User: The target is an HPt domain-containing protein from the Terrabacteria group.

Target sequence: MGKYFDYKVAMSYLGGLDSLFRKVAGSFLEEYTDFDLKVKKALVEEEASAKDYMNSKLYALLHTLKGITLNLGFKQLYDELLPILASLKSGNYEKEKIASVLNTFDASFKELKEFIF

Starting binder: MTLEEAAREILELIKEGKVPEPYIVLKFLLTLPLSEELKKEIQEVMEEIFGVSSEEFEELVREAHS

Co-folded model of the target and the binder:
């Protein structure tokens, strides 16, 4: 039920090198502490003044996150990001799905943090 | 440390021969949000160790961000 972080998947991308994984994961936990706040702010700002996806901070934040998620074993977060990024490319702001992704991000972040510490 | 800094440390370990499967790890590093300068350093290592051409490297970067 709380399997938002899959260590086995993460190790498949790093050839089983736990120490390297922990270095990257630790840096992620430090750098992405306020990520949900950044997404919420971008959503509010861009909802009021819609932007093309190539100039969208919201799109850039979520696209960057997608690039990291699979390699950190965040499979559910990765799967949820794909349709949202596609919708944003089409100019569609699906606020409920974005809120759900942020909940999945928080759960994934918490599970990784508990694994590292 | 930042993801950029962690990636630099891992790249140095690869250069020192301390990483058992350096090609897999190099490809992993390309998925991270890294500076253009660090990407060039990764490219140089991939070219030197594995003979990866510039064209092959550009494809690896595209795949990492697809």
């Amino acid at each position: 039920m709380g399997k938002y972080f899959d260590y086995k998947v993460a190790m498949s991308y790093l050839g089983g090198l736990d120490s390297l994984f922990r270095k990257v994961a630790g840096s992620f936990l430090e750098e992405y502490t306020d990520f949900d706040l950044k997404v919420k702010k971008a959503l509010v700002e861009e909802e009021a003044s819609a932007k093309d996806y190539m100039n969208s901070k919201l799109y850039a934040l979520l696209h960057t996150l997608k690039g990291i998620t699979l390699n950190l074993g965040f499979k559910q977060l990765y799967d949820e990001l794909l349709p949202i990024l596609a919708s944003l490319k089409s100019g569609n702001y699906e606020k409920e799905k974005i809120a759900s992704v942020l909940n999945t991000f928080d759960a994934s972040f918490k599970e990784l943090k508990e694994f590292i510490f | 440390m930042t993801l950029e800094e962690a990636a630099r440390e891992i790249l140095e370990l690869i250069k020192e021969g301390k990483v058992p499967e350096p090609y897999i790890v190099l490809k992993f590093l390309l998925t991270l949000p890294l500076s253009e300068e660090l990407k060039k350093e990764i490219q140089e290592v991939m070219e030197e160790i594995f003979g990866v051409s510039s064209e092959e490297f550009e494809e690896l970067v595209r795949e990492a961000h697809s």

Advisor: Structures and outcomes here are computed, not measured, with each effect judged by comparing predicted interfaces.

User: With the starting binder as the template, what about leucine in place of Ala6, serine in place of Ile10 and valine in place of Phe28?

Advisor: In the first helix, Ala6 touches target Lys23, and Ile10 touches target Leu20 and Lys23. Phe28, in the second, meets target Leu14, Val24 and Asn71. The variant ranks about the same, so the template stays. Leu6 adds target Val24, Val28 meets target Leu14 and Leu20, Ser10 loses steady contact, and binder Glu9 loses its salt bridge. Gains and losses may cancel.

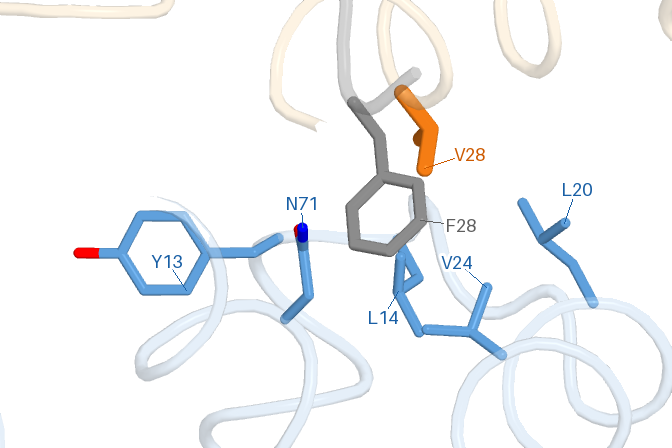
Valine in place of Phe28 near target Leu14, Leu20, Val24 and Asn71, with the old side chain gray, the new orange and target residues blue. Each close-up shows one of several predicted models, with close polar atoms joined by dashes; the text counts only contacts that most of the models share.

User: And glutamine in place of Leu3?

Advisor: Leu3, in the first helix, nestles against target Ser27, Phe28, Glu31 and Tyr32, and its backbone hydrogen-bonds to Glu31. Predicted affinity falls sharply, and no reliable binding arrangement emerges. A polar amide probably suits this partly aromatic patch poorly.

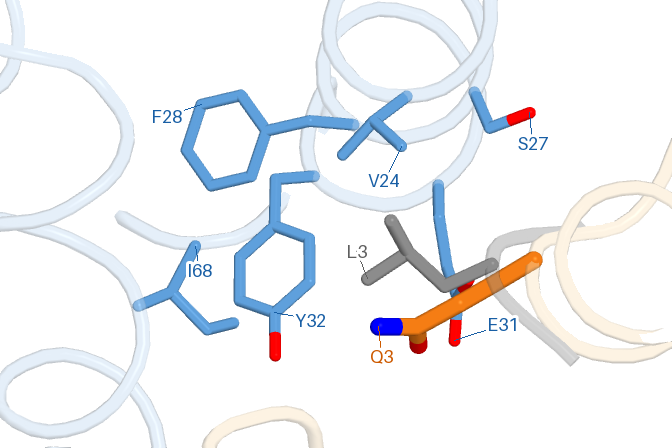
Glutamine in place of Leu3, overlaid on the earlier pose, near target Ser27, Phe28, Glu31 and Tyr32.

User: Glutamine in place of Thr2, with phenylalanine in place of Ile24?

Advisor: Thr2 makes a backbone hydrogen bond to target Ser27, and Ile24 rests on target Leu14. This pair ranks far worse, with its placement uncertain. Either larger side chain could crowd the interface.

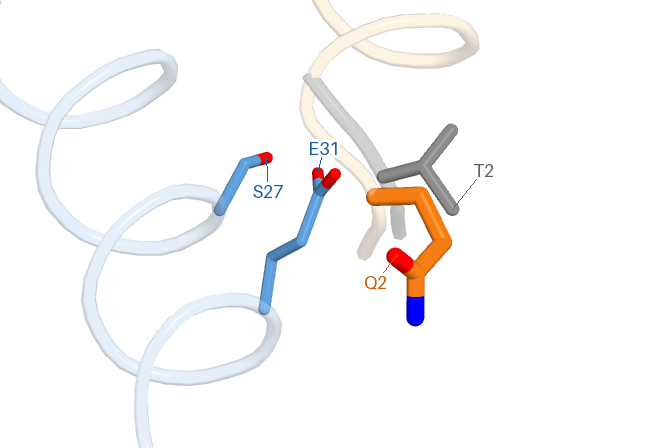
Glutamine in place of Thr2, beside target Ser27 and Glu31.

User: What does glutamine in place of Glu21 do?

Advisor: This loop residue only grazes target Gly15. Predicted affinity is essentially unchanged. Gln21 grazes the same glycine, so the charge seems unimportant.

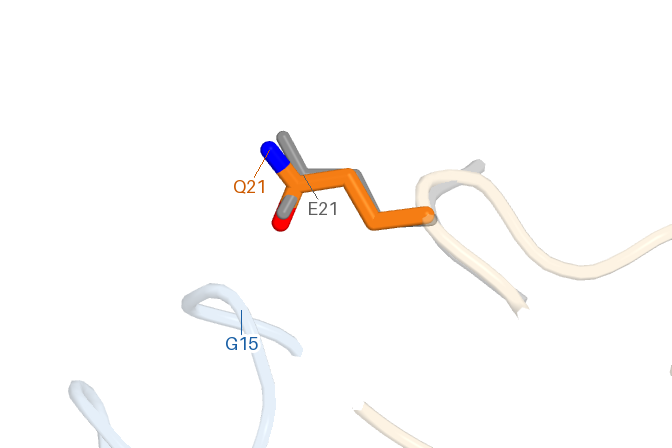
Glutamine in place of Glu21, near target Gly15.

User: How about phenylalanine in place of Ala6 and aspartate in place of Glu9?

Advisor: Both original residues meet target Lys23, Ala6 by packing and Glu9 through a salt bridge. The modelled interaction gets much weaker, leaving no trustworthy pose. The ring may be too bulky, or the shorter acid may reach poorly.

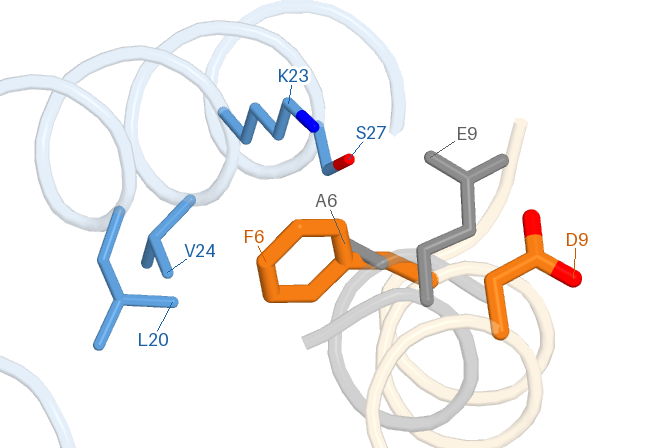
Phenylalanine in place of Ala6 and aspartate in place of Glu9, with target Leu20, Lys23, Val24 and Ser27.

User: Methionine in place of both Leu13 and Leu32, plus arginine in place of Ile49?

Advisor: Leu13 brushes target Leu20, Leu32 brushes target Val24, and Ile49 has no steady target contact. The ranking hardly moves. Met13 settles against target Leu20, Met32 skims target Val24 and Ile68, and Arg49 makes no lasting contact. The methionines probably just preserve the hydrophobic character.

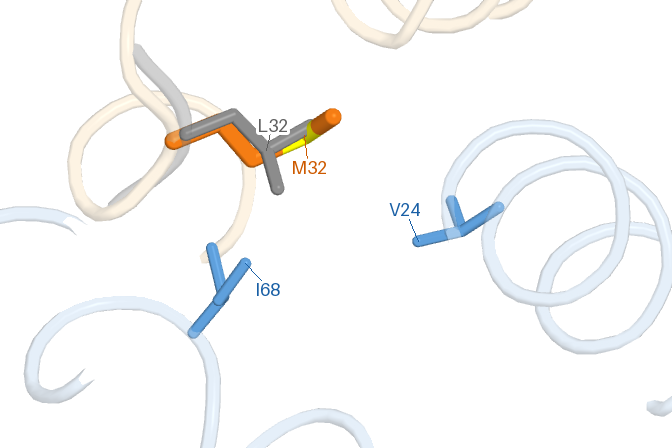
Methionine in place of Leu32, near target Val24 and Ile68.

User: Valine in place of Ala6, with arginine in place of Leu32?

Advisor: Ala6 lies against target Lys23, while Leu32 lightly touches target Val24. The variant is predicted to bind far more weakly and has no dependable pose. A charge beside a hydrophobic surface could be costly, though valine's share is unknown.

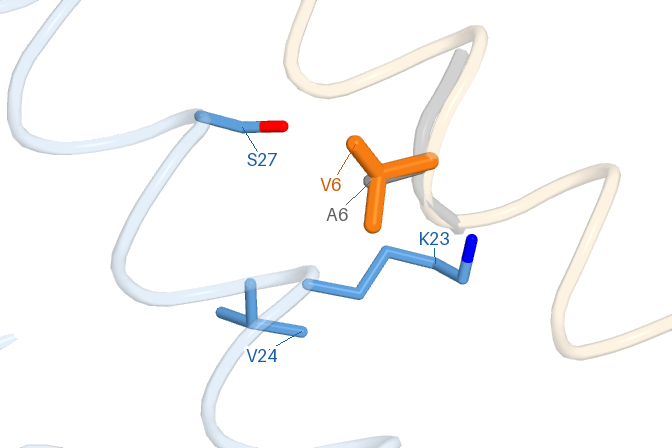
Valine in place of Ala6, overlaid on the earlier pose, near target Lys23, Val24 and Ser27.

User: What about glutamate in place of Val19 and leucine in place of Val25?

Advisor: Val19, in a loop, skims target Leu17 and Leu20, and Val25, in the second helix, presses on that same Leu20. Predicted affinity falls, and the pose is uncertain. These leucines may tolerate neither a nearby charge nor extra bulk, but the mutations cannot be separated.

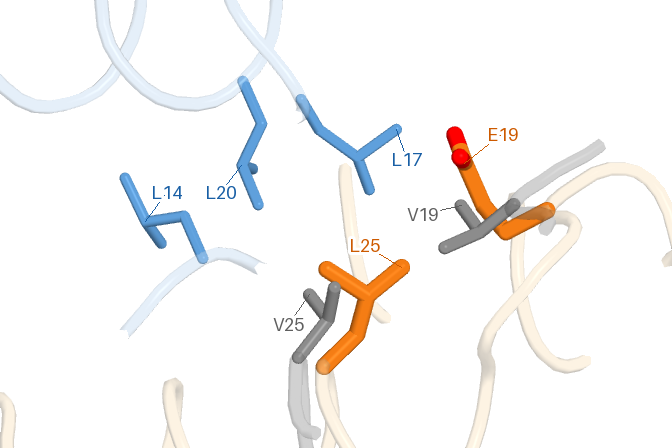
Leucine in place of Val25 and glutamate in place of Val19, with target Leu14, Leu17 and Leu20.

User: Phenylalanine in place of Leu32 and aspartate in place of Pro33?

Advisor: In this loop, Leu32 grazes target Val24, and Pro33 sits against target Thr64 and Ile68. The variant ranks worse, without a convincing pose. Aspartate may sacrifice proline's rigidity and nonpolar contact, or phenylalanine may fit badly.

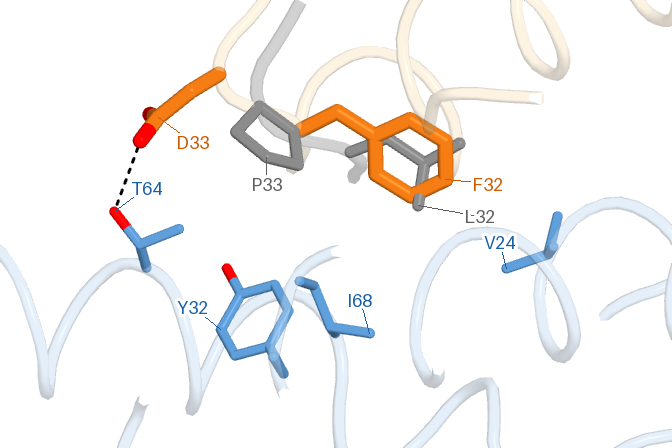
Aspartate in place of Pro33 and phenylalanine in place of Leu32, with target Val24, Tyr32, Thr64 and Ile68.

User: Arginine in place of Glu9, with leucine in place of both Ile24 and Thr31?

Advisor: Glu9 pairs with target Lys23, Ile24 touches target Leu14, and Thr31 packs against and hydrogen-bonds to target Asn71. The modelled interaction weakens greatly, and the binder cannot be placed reliably. Arg9 could repel the lysine, and Leu31 has no hydroxyl to offer the asparagine.

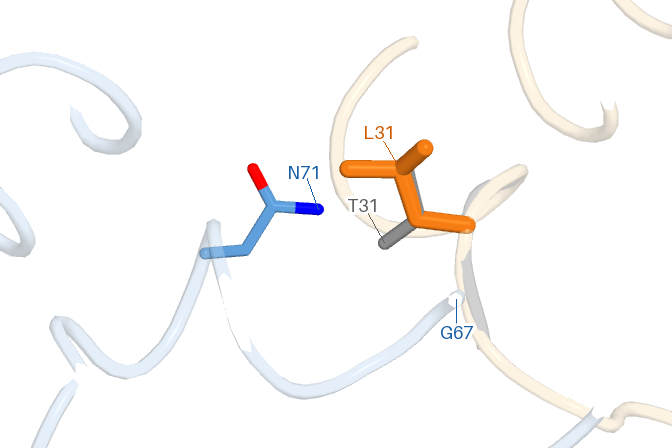
Leucine in place of Thr31, overlaid on the earlier pose, near target Gly67 and Asn71.

User: Glutamate in place of Leu13 and serine in place of Thr31?

Advisor: Leu13, in the first helix, has only a glancing contact with target Leu20, while Thr31 hydrogen-bonds to target Asn71. This variant is predicted to bind better and becomes the template. Glu13 forms a salt bridge with target Lys23, and Ser31 keeps the hydrogen bond with less packing. The new charge pair is a plausible cause, though neither mutation is tested alone.

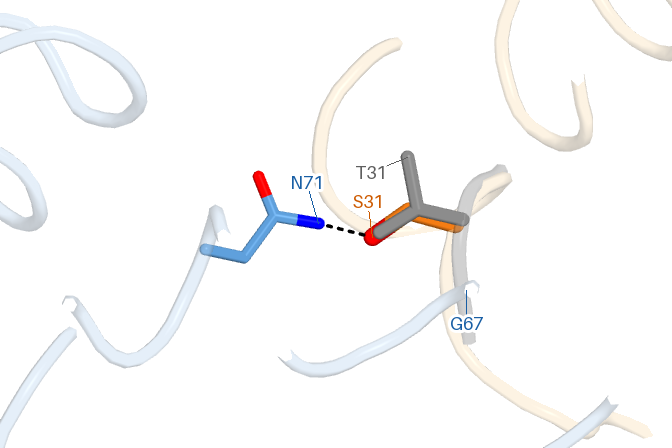
Serine in place of Thr31, beside target Gly67 and Asn71.

User: What happens with threonine in place of Ala6?

Advisor: Ala6 touches only target Lys23. Predicted affinity rises, and the mutation joins the template. Thr6 keeps that contact, reaches target Val24 and hydrogen-bonds to target Ser27. Its compact shape and hydroxyl apparently suit this mixed surface, outweighing the contacts that binder Glu9 and Ile10 lose with Lys23.

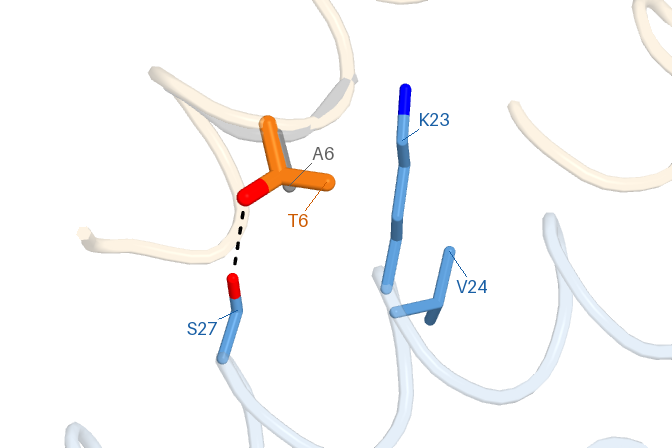
Threonine in place of Ala6, with target Lys23, Val24 and Ser27.

User: And alanine in place of Phe28?

Advisor: The binder's ring now spans target Leu14, Leu20, Val24 and Asn71. The variant ranks far worse. Ala28 retains only Leu14, and binder Leu3 and Thr6 shift their contacts. In this template, removing the ring probably leaves hydrophobic surface poorly covered.

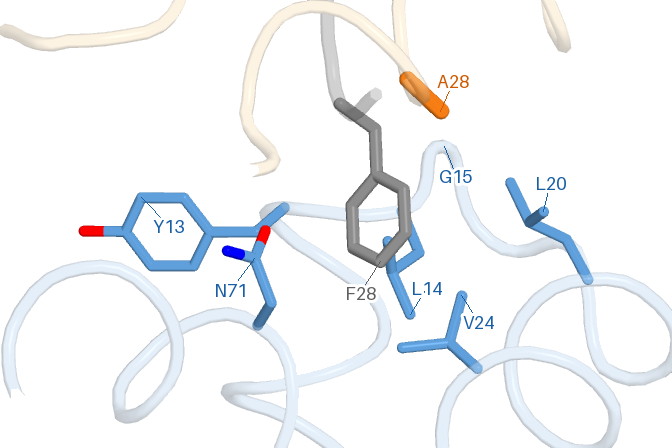
Alanine in place of Phe28, near target Leu14, Leu20, Val24 and Asn71.

User: What about proline in place of Ile24, alanine in place of Phe28 and asparagine in place of His65 together?

Advisor: Ile24 rests on target Leu14, Phe28 covers the patch just described, and His65, in the fourth helix, brushes target His63 and Lys66. The combination is predicted to bind more tightly and becomes the template. Pro24 grazes target Gly15, Ala28 touches target Leu14 and makes a backbone hydrogen bond to target Asn71, and Asn65 gains a backbone hydrogen bond with target His63. Binder Glu9 regains its salt bridge, while Ser31 loses its hydrogen bond. Since Ala28 alone ranks far worse, one or both companions must compensate, perhaps by letting the second helix settle differently.

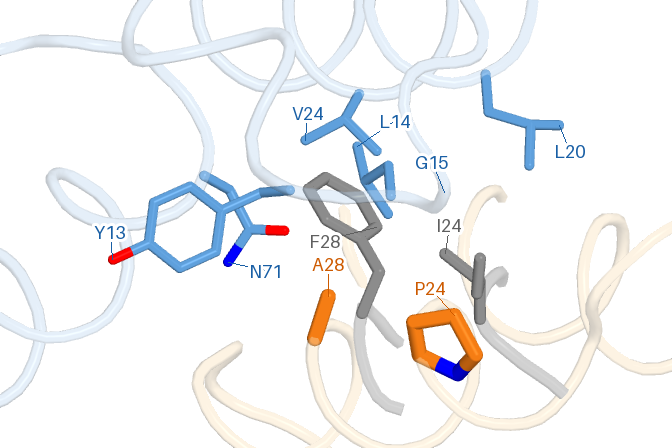
Alanine in place of Phe28 and proline in place of Ile24, near target Leu14, Gly15, Val24 and Asn71.

User: Arginine in place of Lys39, methionine in place of Ile49 and glutamate in place of Phe50?

Advisor: All sit in the third helix, without steady target contact. Predicted affinity drops steeply. The replacements also stay clear of the target, yet binder Leu3 loses target Phe28 and Tyr32. The effect looks indirect: Glu50 might disturb the binder's own hydrophobic packing.

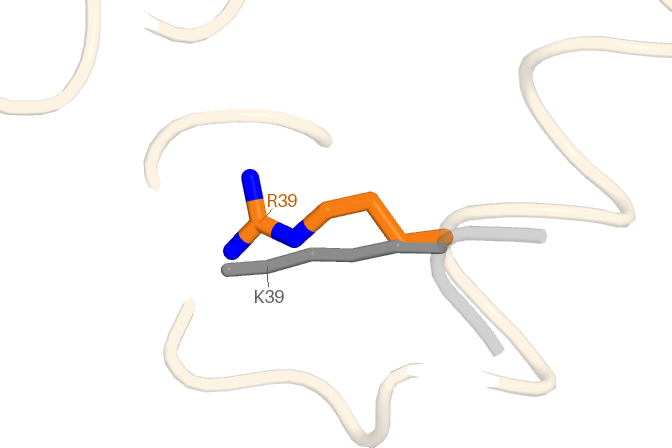
Arginine in place of Lys39, with no target residue close enough to draw.

User: Lysine in place of Glu13?

Advisor: Glu13 holds a salt bridge to target Lys23. The modelled interaction becomes much weaker. The binder takes a different pose, with Lys13 hydrogen-bonded to the backbone of target Ser12. Turning attraction into repulsion is the likely reason.

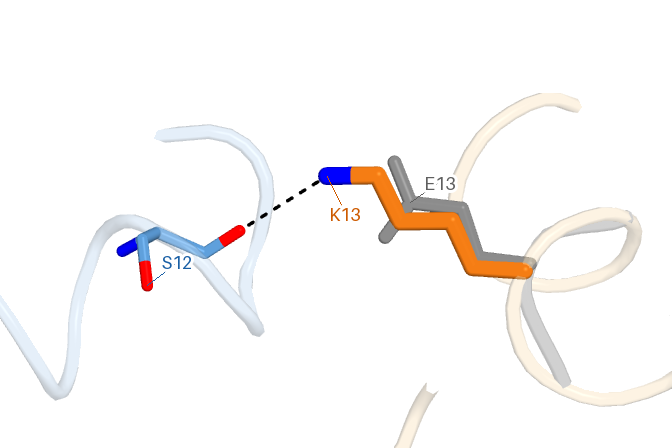
Lysine in place of Glu13 near target Ser12, with the old binder overlaid on the new pose.

User: Asparagine in place of Glu21, arginine in place of Lys39 and aspartate in place of Glu41?

Advisor: None of the original residues steadily touches the target. The variant ranks worse. The replacements make no steady contact either, so the contacts do not explain the result.

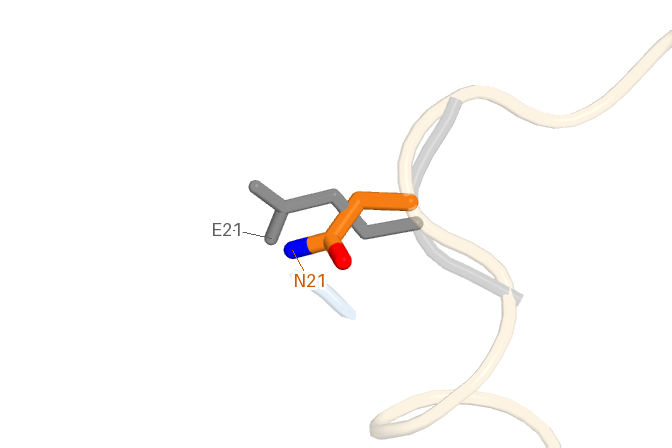
Asparagine in place of Glu21, with no target residue close enough to draw.

User: Methionine in place of Ile10, arginine in place of Glu13 and phenylalanine in place of Leu32?

Advisor: Ile10 meets target Leu20, Glu13 pairs with target Lys23, and Leu32 now lies against target Ile68 and Asn71. The variant is predicted to bind far worse. In an altered pose, Met10 touches target Leu14 and Leu20, Arg13 hydrogen-bonds to the backbone of target Ser12, and Phe32 moves to target Ser19 and Leu20. The resemblance to Lys13 points to charge reversal, though the other mutations may contribute.

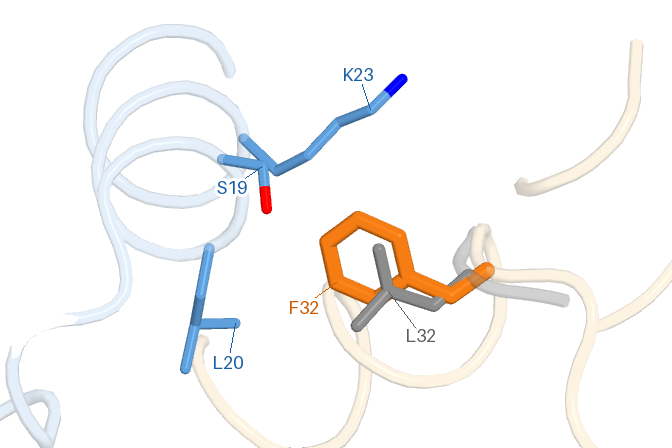
Phenylalanine in place of Leu32 near target Ser19, Leu20 and Lys23, with the old binder overlaid on the new pose.

User: Which design ranks best overall, and what does this target want?

Advisor: The template carrying Thr6, Glu13, Pro24, Ala28, Ser31 and Asn65 ranks far better than the start, with a confidently predicted interface.

Final binder: MTLEETAREILEEIKEGKVPEPYPVLKALLSLPLSEELKKEIQEVMEEIFGVSSEEFEELVREANS

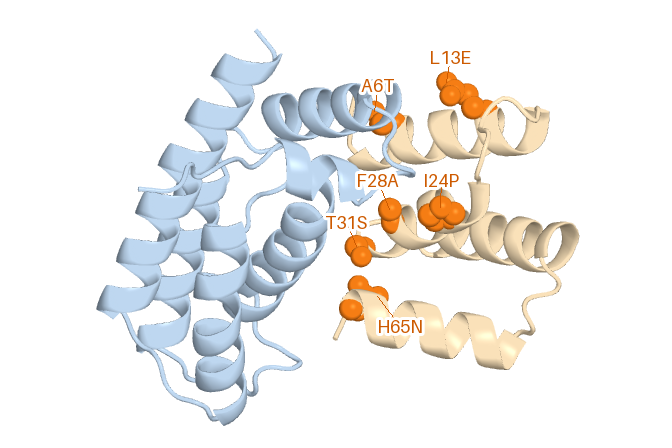
The whole final complex, with the target pale blue, the binder pale orange and side chains that differ from the start as orange spheres.

The predictions favor hydrophobic Leu3 against target Phe28 and Tyr32, a small hydroxyl-bearing residue at binder position 6 beside target Ser27, and glutamates at 9 and especially 13 facing target Lys23. Nonpolar Ile10 and Val25 cover target Leu20, while Leu32 and Pro33 cover target Ile68, though none is tested alone. Backbone hydrogen bonds secure both ends of the binder. Alanine at 28 is favored only alongside Pro24 and Asn65; without them, phenylalanine ranks far better.

The predictions argue most clearly against glutamine at binder position 3 and a positive charge at 13. Combined mutations also suggest avoiding aromatic bulk at 6 or 32, charge at 32 or 33, and assuming that the third helix can change freely because it lacks target contacts.